# A Minibinder Interface on tRNA (guanine-N(7)-)-methyltransferase

The surface that the binder covers on tRNA (guanine-N(7)-)-methyltransferase is built mostly of loops, in which aromatic rings and prolines lie among basic side chains. The binder has 63 residues, arranged as an acidic N-terminal loop followed by three helices. All structures and outcomes described here are computed predictions, and none comes from an experiment.

Target sequence: MTPDQPHDDPLRRPAHDRPPAPNGRPSSGVRTFTPRWRSSPLTDERMAALMPRYGVESQRLDEAARARIYGRVAPFVLEIGSGHGAAARAYAAAHPEHDVLAVEVHVPGIARMLAAADEEGLTTLRVHRGDALDLLHYAVPDGSLQAVHLFFPDPWPKARHAKRRFVQQHTLDLFARRLRPGGHVLVATDHELYAQHVREQLAEHGGYEVVEGERPSWRPTDGFEDKGTRAGRVIHELRLTPRGRG

Starting binder: DFDFDEDDDQEDDAKEILIYVKHKLRKYGYPEEFVEKTLEYLKSLPFKEQIEFFKEIVRDYNR

The two are predicted to dock like this:
């Protein structure tokens, strides 16, 4: 299937419009599928219609800012890498007394999340399009977060790529500073090596109480989780609570 | 920044690329048929082009 729109990525062009192969050979016309990531009119329409109401631009997210954004000051929850927003939307629906900020960089995913959130009437959910570490470093005040949700982060299974995994000593330090006393981090992964990486990072860090348990009842088992579970993979659920600094 | 070229086993590196792409597509809510077609397309490319596809997903599709 070829797109009708002008292309900004060679892999999204119609087959007859693709560049030549790197070795100078003509591109084959028999491959008609090109993945589409970004150039959807529906995505553009959703972003234009919904980002003005649901978007949160870079700014310090102190209580005054959150009162302007959400209309109140309430327990503040950050979901990192929200994807298409299934978990963030479900949390906002289950906990209307909390204010939720989803952080994501993938525009089609954000557009899907916002369209669903708007249809569901989720007035306490907002999105920041951007880097989660930048947000945590420069926007989120110390002691302001009730919780951090890190669900199905990029797994990076090869050992030489372990530095790319989101859970590291420095991010554990950062979480502990941004969480209010009694706040927590939830981590979920269907990759055994990632779960082991998280356990090793927590053991080395020493600053967290860790409870492993079951999926929270409010978090849906969408097709991503269903596929992993039906293949026999275990979903690892970890709750990380910073130890007090007395 | 990726060091796929330094590994002696390109088959293992290709597997990691496929794991990553599958993970991201599913997380972003793409239909399973699209996911499978994208993985099939990626497998049809020379390994160096698989790396370039992967790099673009990691870097450019976040914009």
């Amino acid at each position: 299937m070829t797109p009708d729109q002008p292309h900004d990525d060679p892999l999204r062009r119609p087959a007859h419009d693709r560049p030549p192969a790197p070795n100078g050979r003509p591109s084959s016309g028999v491959r008609t599928f090109t993945p589409r990531w970004r150039s959807s009119p529906l995505t553009d329409e959703r972003m234009a219609a919904l980002m003005p109401r649901y978007g949160v631009e870079s700014q310090r997210l102190d209580e005054a800012a959150r009162a302007r954004i959400y209309g109140r000051v309430a327990p503040f929850v950050l979901e990192i890498g929200s994807g298409h927003g299934a978990a963030a939307r479900a949390y906002a629906a289950a906990h209307p007394e909390h204010d939720v900020l989803a952080v994501e960089v993938h525009v089609p995913g954000i557009a899907r999340m916002l369209a669903a959130a708007d249809e569901e009437g989720l007035t306490t959910l907002r999105v920041h399009r951007g880097d989660a570490l930048d947000l945590l470093h420069y926007a989120v005040p110390d002691g302001s977060l009730q919780a951090v949700h890190l669900f199905f982060p990029d797994p990076w299974p090869k050992a030489r790529h372990a530095k790319r995994r989101f859970v590291q000593q420095h991010t554990l330090d950062l979480f502990a500073r941004r969480l209010r006393p009694g706040g927590h981090v939830l981590v979920a992964t269907d990759h055994e090596l990632y779960a082991q990486h998280v356990r090793e990072q927590l053991a080395e860090h020493g600053g967290y109480e860790v409870v492993e348990g079951e999926r929270p009842s409010w978090r849906p088992t969408d097709g991503f989780e269903d596929k992993g579970t039906r293949a026999g993979r275990v979903i690892h659920e970890l709750r990380l609570t910073p130890r007090g600094r007395g | 920044d990726f060091d796929f070229d330094e590994d002696d086993d390109q088959e293992d590196d290709a597997k990691e690329i496929l794991i990553y792409v599958k993970h991201k597509l599913r997380k972003y809510g793409y239909p399973e048929e699209f996911v499978e077609k994208t993985l099939e397309y990626l497998k049809s490319l020379p390994f160096k082009e698989q790396i370039e596809f992967f790099k673009e997903i990691v870097r450019d599709y976040n914009r």

Each mutant carries substitutions in the binder and is built from, and compared with, the best design so far.

## The binder's termini and helices

The first mutant has isoleucine in place of Asp7 and glutamine in place of Arg63. Benchmarked against the starting design, it ranks lower for predicted binding and is set aside. Neither of these loop residues originally has a steady partner, and Ile7 only grazes target His161. Nearby, binder Asp3 loses its salt bridge to target Arg160 and binder Phe4 leaves target His161, although binder Glu6 pairs with target Arg164. This rearrangement may account for the loss.

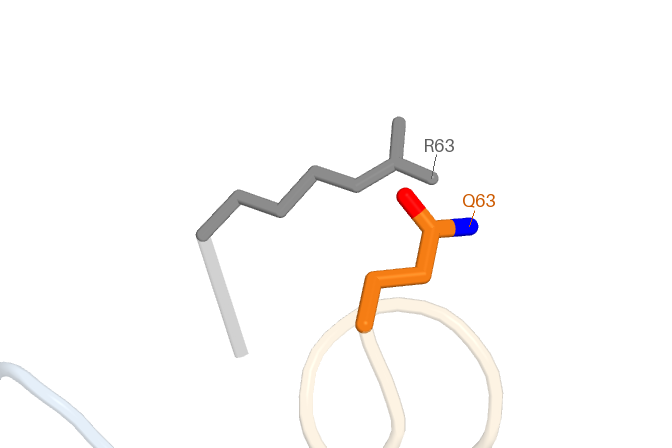
Glutamine in place of Arg63, old binder overlaid on the new pose, with the old side chain gray and the new orange; target residues, elsewhere blue, are too distant to appear. Dashes in these pictures mark polar contacts in a single prediction; a bond that most other predictions lack is treated as absent in the text.

Should the binder carry histidine in place of Lys24 and methionine in place of Lys37, its affinity is predicted to fall sharply. In the starting design, which is retained, Lys24 of helix 1 forms a salt bridge with target Asp154, and Lys37 of helix 2 rests on target Phe33. A mostly neutral histidine would be a poor partner for aspartate, but the mutant cannot be placed reliably on the target, and neither substitution can be blamed alone.

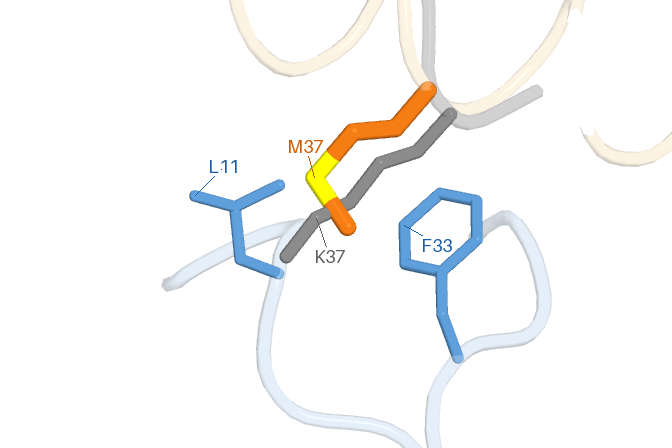
Methionine in place of Lys37, with target Leu11 and Phe33.

The expected consequence of valine in place of Leu25 is preserved binding. Neither side chain at this helix 1 position steadily touches the target. Around target Lys227, a salt bridge from binder Glu32 disappears, but so does the close approach of the like-charged binder Arg26. Leucine stays.

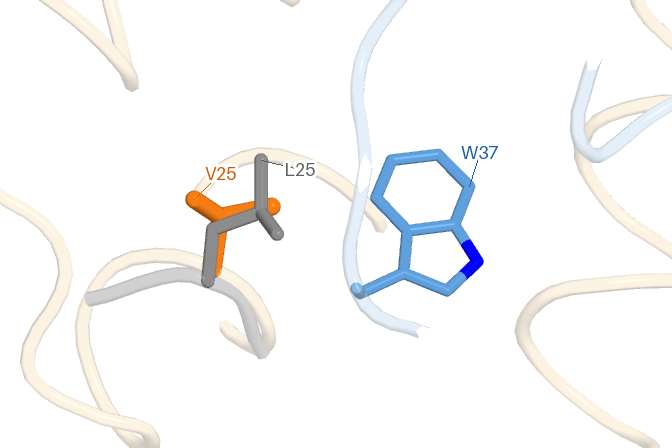
Valine in place of Leu25, with target Trp37.

With aspartate in place of both Lys22 and Arg59, the binder ranks higher for predicted binding and becomes the best design so far. Lys22 of helix 1 has no steady partner, whereas Asp22 forms a salt bridge with target Arg230, although binder Glu32 loses its bridge to target Lys227. Position 59, in helix 3, makes no steady contact before or after. The new ion pair is a plausible cause, but both charge reversals could suit this basic surface, and they are not tested separately.

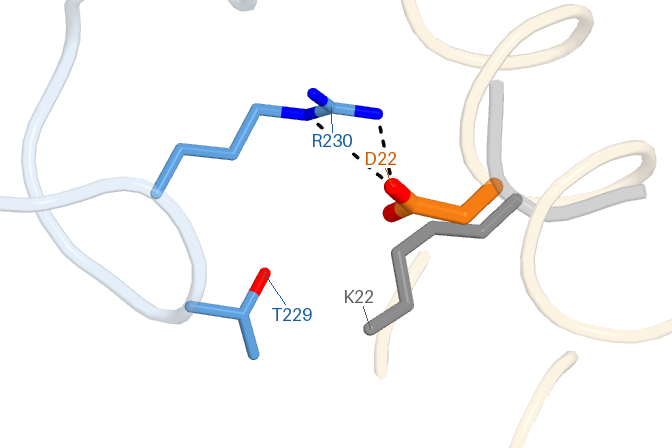
Aspartate in place of Lys22, with target Thr229 and Arg230.

Should tryptophan stand in place of Ser44, affinity is expected to fall. The serine, in helix 2, only brushes target Pro22, while the indole lies against target Arg13, Asp17, Arg18 and Pro19. The binder shifts, and its Tyr41 leaves target Pro35. Reaching the target's N-terminal segment may cost a better fit elsewhere, and serine is kept.

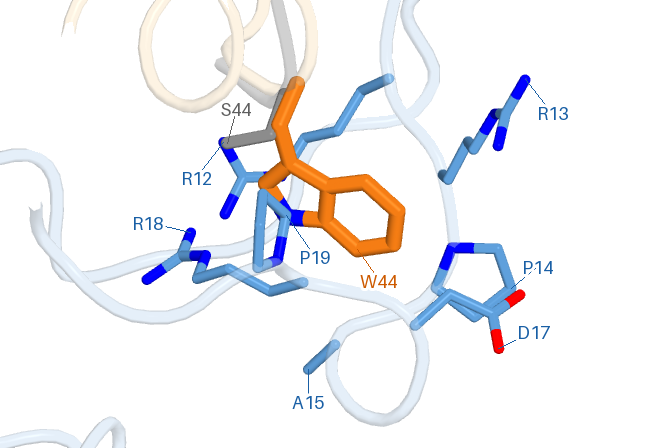
Tryptophan in place of Ser44, old binder overlaid on the new pose, with target residues including Arg13, Asp17, Arg18 and Pro19.

## The binder's C-terminus and helix 1

Glutamine in place of Arg63, now alone, results in preserved binding in the model and is not adopted. The arginine lightly touches target Val105 and Arg129, and glutamine makes no lasting contact. This points to Ile7 as the likelier liability in the first mutant, though the backgrounds differ.

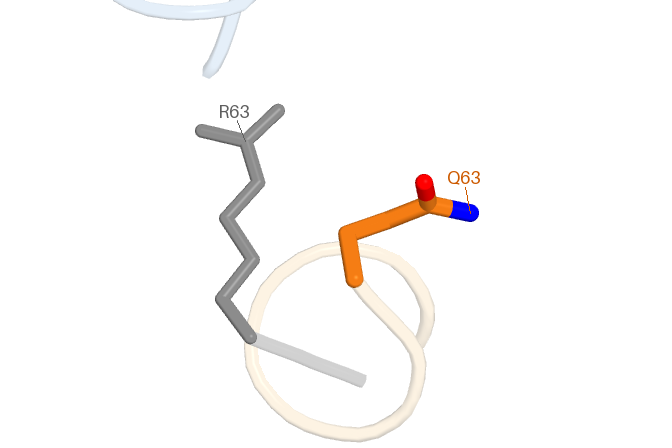
Glutamine in place of Arg63, old binder overlaid on the new pose, with no target residue near enough to draw.

Benchmarked against the best design so far, the mutant with histidine in place of Arg26 and glycine in place of Arg63 ranks about equally for predicted binding. Arg26, in helix 1, hydrogen-bonds to the target's Thr229 and Gly223 backbone and lies against its Phe224, but sits near the positive charge of its Arg230. Histidine contacts target Phe224 and Lys227, perhaps trading hydrogen bonds for less repulsion. Gly63 has no steady partner, and binder Tyr28 loses its hold on target Glu104. Neither substitution is carried forward.

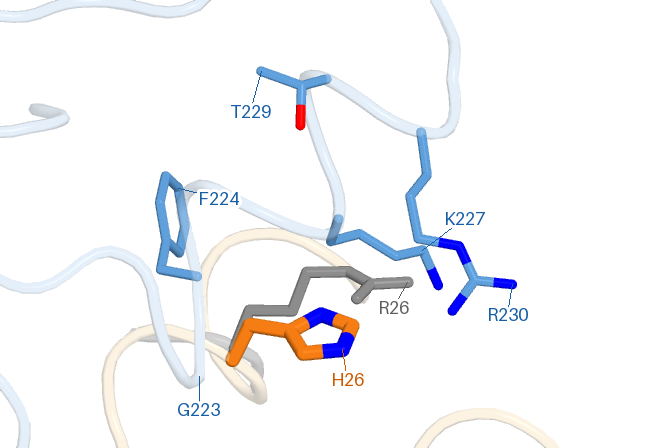
Histidine in place of Arg26, with target Gly223, Phe224, Lys227, Thr229 and Arg230.

If helix 1 carries aspartate in place of Glu16 and phenylalanine in place of Tyr28, predicted affinity falls, so both are discarded. The shorter Asp16 forms a salt bridge with target Lys158 but gives up glutamate's hydrogen bonds to that residue's backbone and to target His161. Phe28 stays against target His106 but, lacking the hydroxyl, loses contact with target Glu104 and Gly83. Either change could be responsible, although the preceding mutant loses the Glu104 bond without a net penalty.

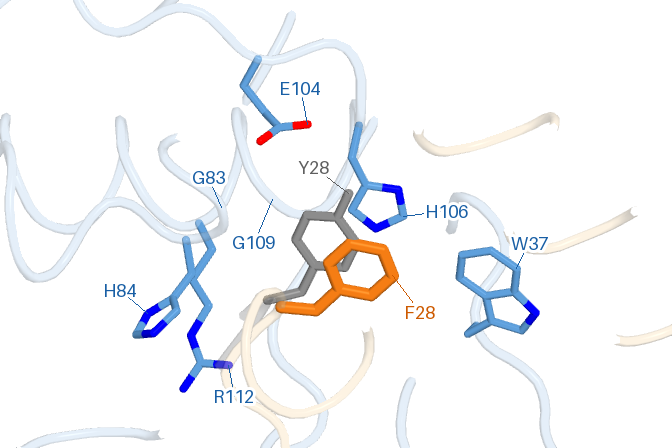
Phenylalanine in place of Tyr28, with target residues including Gly83, Glu104, His106 and Arg112.

The modelled consequence of glutamate in place of Asp22 is preserved binding. The longer side chain keeps the salt bridge with target Arg230, suggesting that either acid can reach this flexible partner. Aspartate remains.

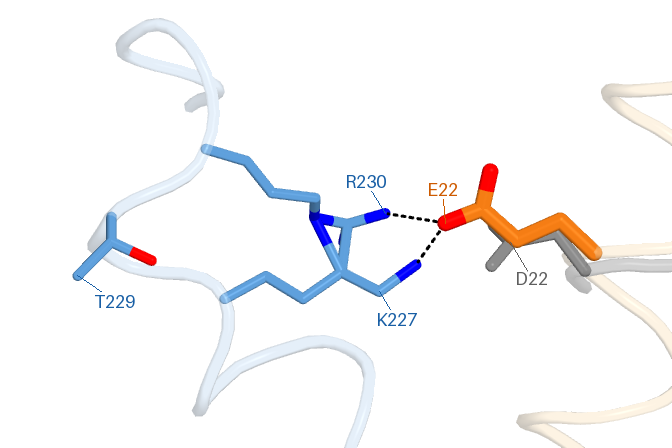
Glutamate in place of Asp22, with target Lys227, Thr229 and Arg230.

Methionine in place of Arg63 ranks about level with the best design so far for predicted binding and is not kept. Like arginine, it only skims target Val105 and Arg129, so the charge of this side chain seems to matter little.

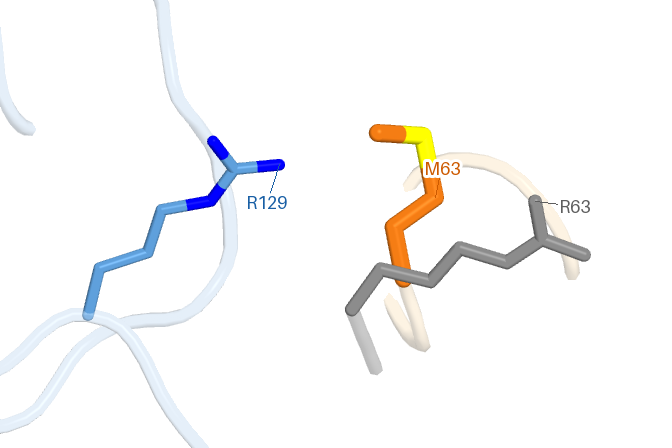
Methionine in place of Arg63, with target Arg129.

## The binder's helix 3 and N-terminal region

Should the binder carry phenylalanine in place of Tyr61, its affinity is predicted to rise greatly, and this mutant becomes the best design so far. In the parent design, the helix 3 tyrosine merely grazes target Val105, whereas phenylalanine settles against target Trp37 and His106. The binder shifts, bringing its Leu25 onto target Trp37 and its Tyr28 onto target Gly109, while some contacts lapse, including the bond from binder Lys27 to the backbone of target Phe152. Removing the hydroxyl probably lets the ring sit against these aromatic neighbours without burying a polar group.

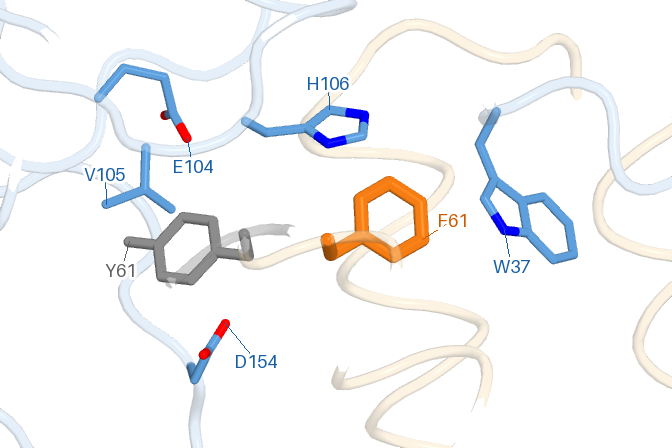
Phenylalanine in place of Tyr61, with target Trp37, Glu104, Val105, His106 and Asp154.

The predicted consequence of leucine in place of Phe61 is greatly weakened binding. Leucine keeps contact with target His106 but loses target Trp37, and as the binder moves, its Tyr28 leaves target Gly109. Hydrophobicity alone appears insufficient without the reach and flat face of a ring. Phenylalanine is retained.

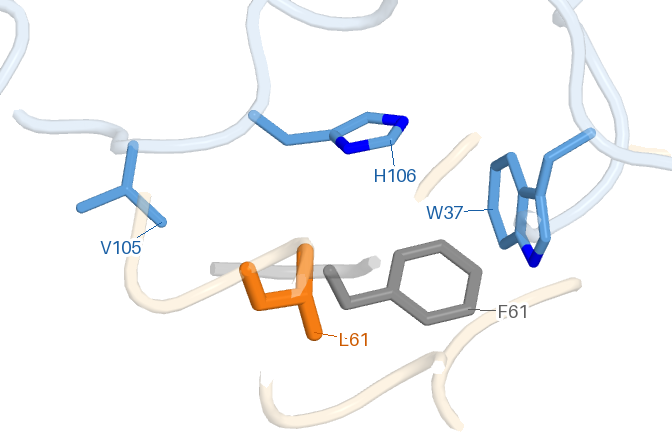
Leucine in place of Phe61, with target Trp37, Val105 and His106.

Compared with the best design so far, threonine in place of Asp13 ranks about equally for computed binding and is not adopted. The helix 1 aspartate forms salt bridges with target Lys158 and Arg160, whereas threonine scarcely reaches Lys158. Binder Glu16 and Asp8 take up those respective partners, which suggests that neighbouring acids can cover for one another.

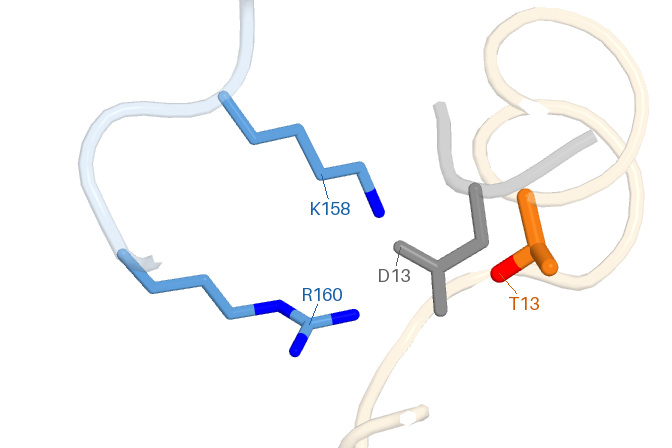
Threonine in place of Asp13, with target Lys158 and Arg160.

Should the N-terminal loop carry leucine in place of Phe2 and asparagine in place of Asp3, affinity is expected to hold steady. Leucine lies against target Trp156 and Arg164 as phenylalanine does, though without the backbone hydrogen bond to target His161. Position 3 still bonds to target Arg160 through its own backbone, which requires no particular side chain. Neither substitution is kept.

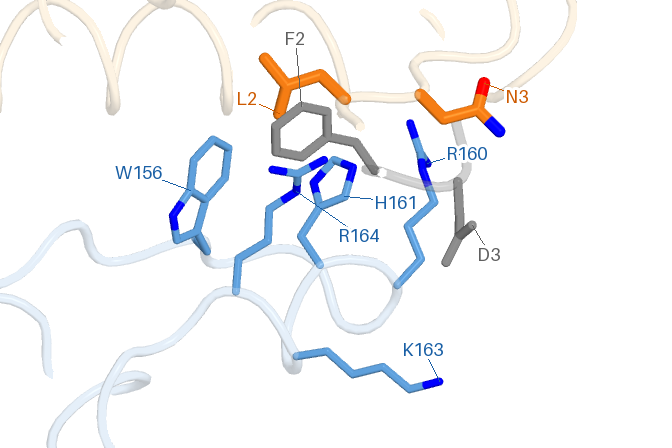
Leucine in place of Phe2 and asparagine in place of Asp3, with target Trp156, Arg160, His161, Lys163 and Arg164.

Asparagine in place of Phe61 leads to much weaker predicted binding and is rejected. The small amide touches target Val105 instead of Trp37 and His106, the binder shifts, and its Tyr28 again loses target Gly109. Together with tyrosine and leucine, this suggests that the site prefers a side chain that is both aromatic and nonpolar.

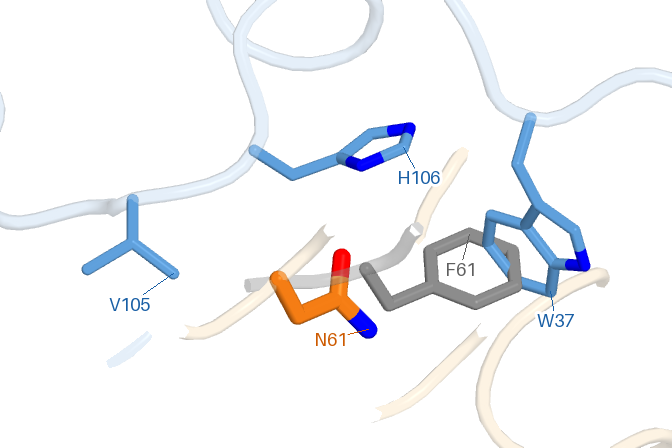
Asparagine in place of Phe61, with target Trp37, Val105 and His106.

Benchmarked against the best design so far, the mutant with leucine in place of Asp3 and aspartate in place of Glu32 ranks about equally for predicted binding and is not carried forward. Leu3 keeps the backbone bond to target Arg160, adds one to target His161, and rests on target Trp156 and Arg164. Binder Asp1 and Phe2 lose contacts with this same patch, so the exchange may roughly cancel. In helix 2, position 32 only swaps a glancing contact with target Thr229 for one with target Lys227.

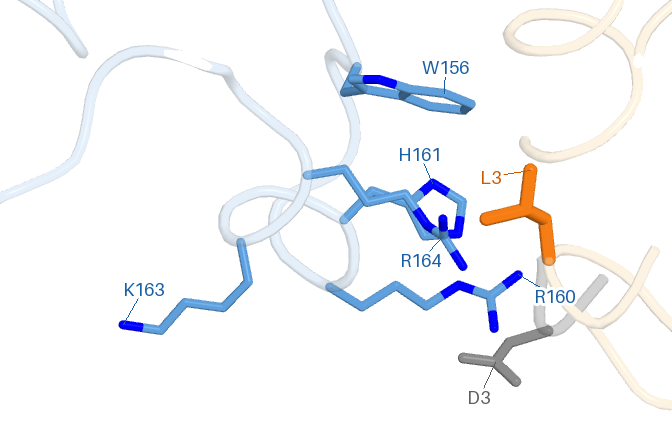
Leucine in place of Asp3, with target Trp156, Arg160, His161, Lys163 and Arg164.

## The interface as a whole

The best design overall has aspartate in place of Lys22 and Arg59, and phenylalanine in place of Tyr61. Its interface is modelled with confidence, and it ranks far above the start for predicted binding.

Final binder: DFDFDEDDDQEDDAKEILIYVDHKLRKYGYPEEFVEKTLEYLKSLPFKEQIEFFKEIVDDFNR

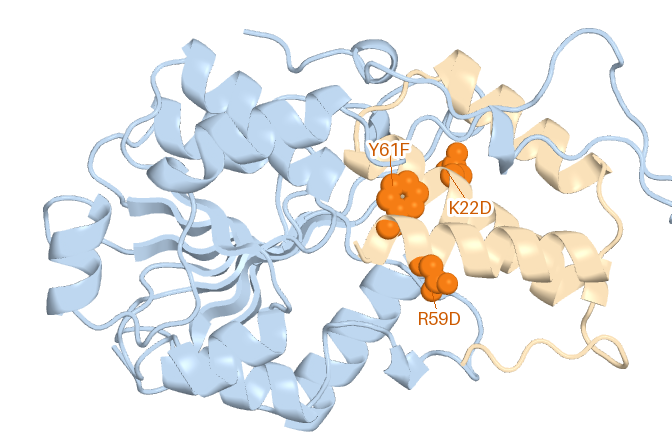
The whole final complex, with the target pale blue, the binder pale orange and the side chains that differ from the start as orange spheres.

Most clearly, the predictions favor phenylalanine at binder position 61, against target Trp37 and His106. They also favor an acid of either length at position 22, facing target Arg230, although that gain is seen only together with binder Asp59. Helix 1 carries much of the remaining interface. Its Glu16 hydrogen-bonds to target Lys158 and His161, its Lys24 pairs with target Asp154, and its Tyr28 meets target Glu104 and His106. These are best retained, though each is tested only alongside another substitution. Binder His23 and Lys27 bond to the target's backbone but are never varied.

Binder positions 2, 3, 13, 25, 26, 32 and 63 tolerate the substitutions tried, without predicted gain. The predictions argue against tryptophan at position 44, tentatively against isoleucine at position 7, and most strongly against tyrosine, leucine or asparagine at position 61.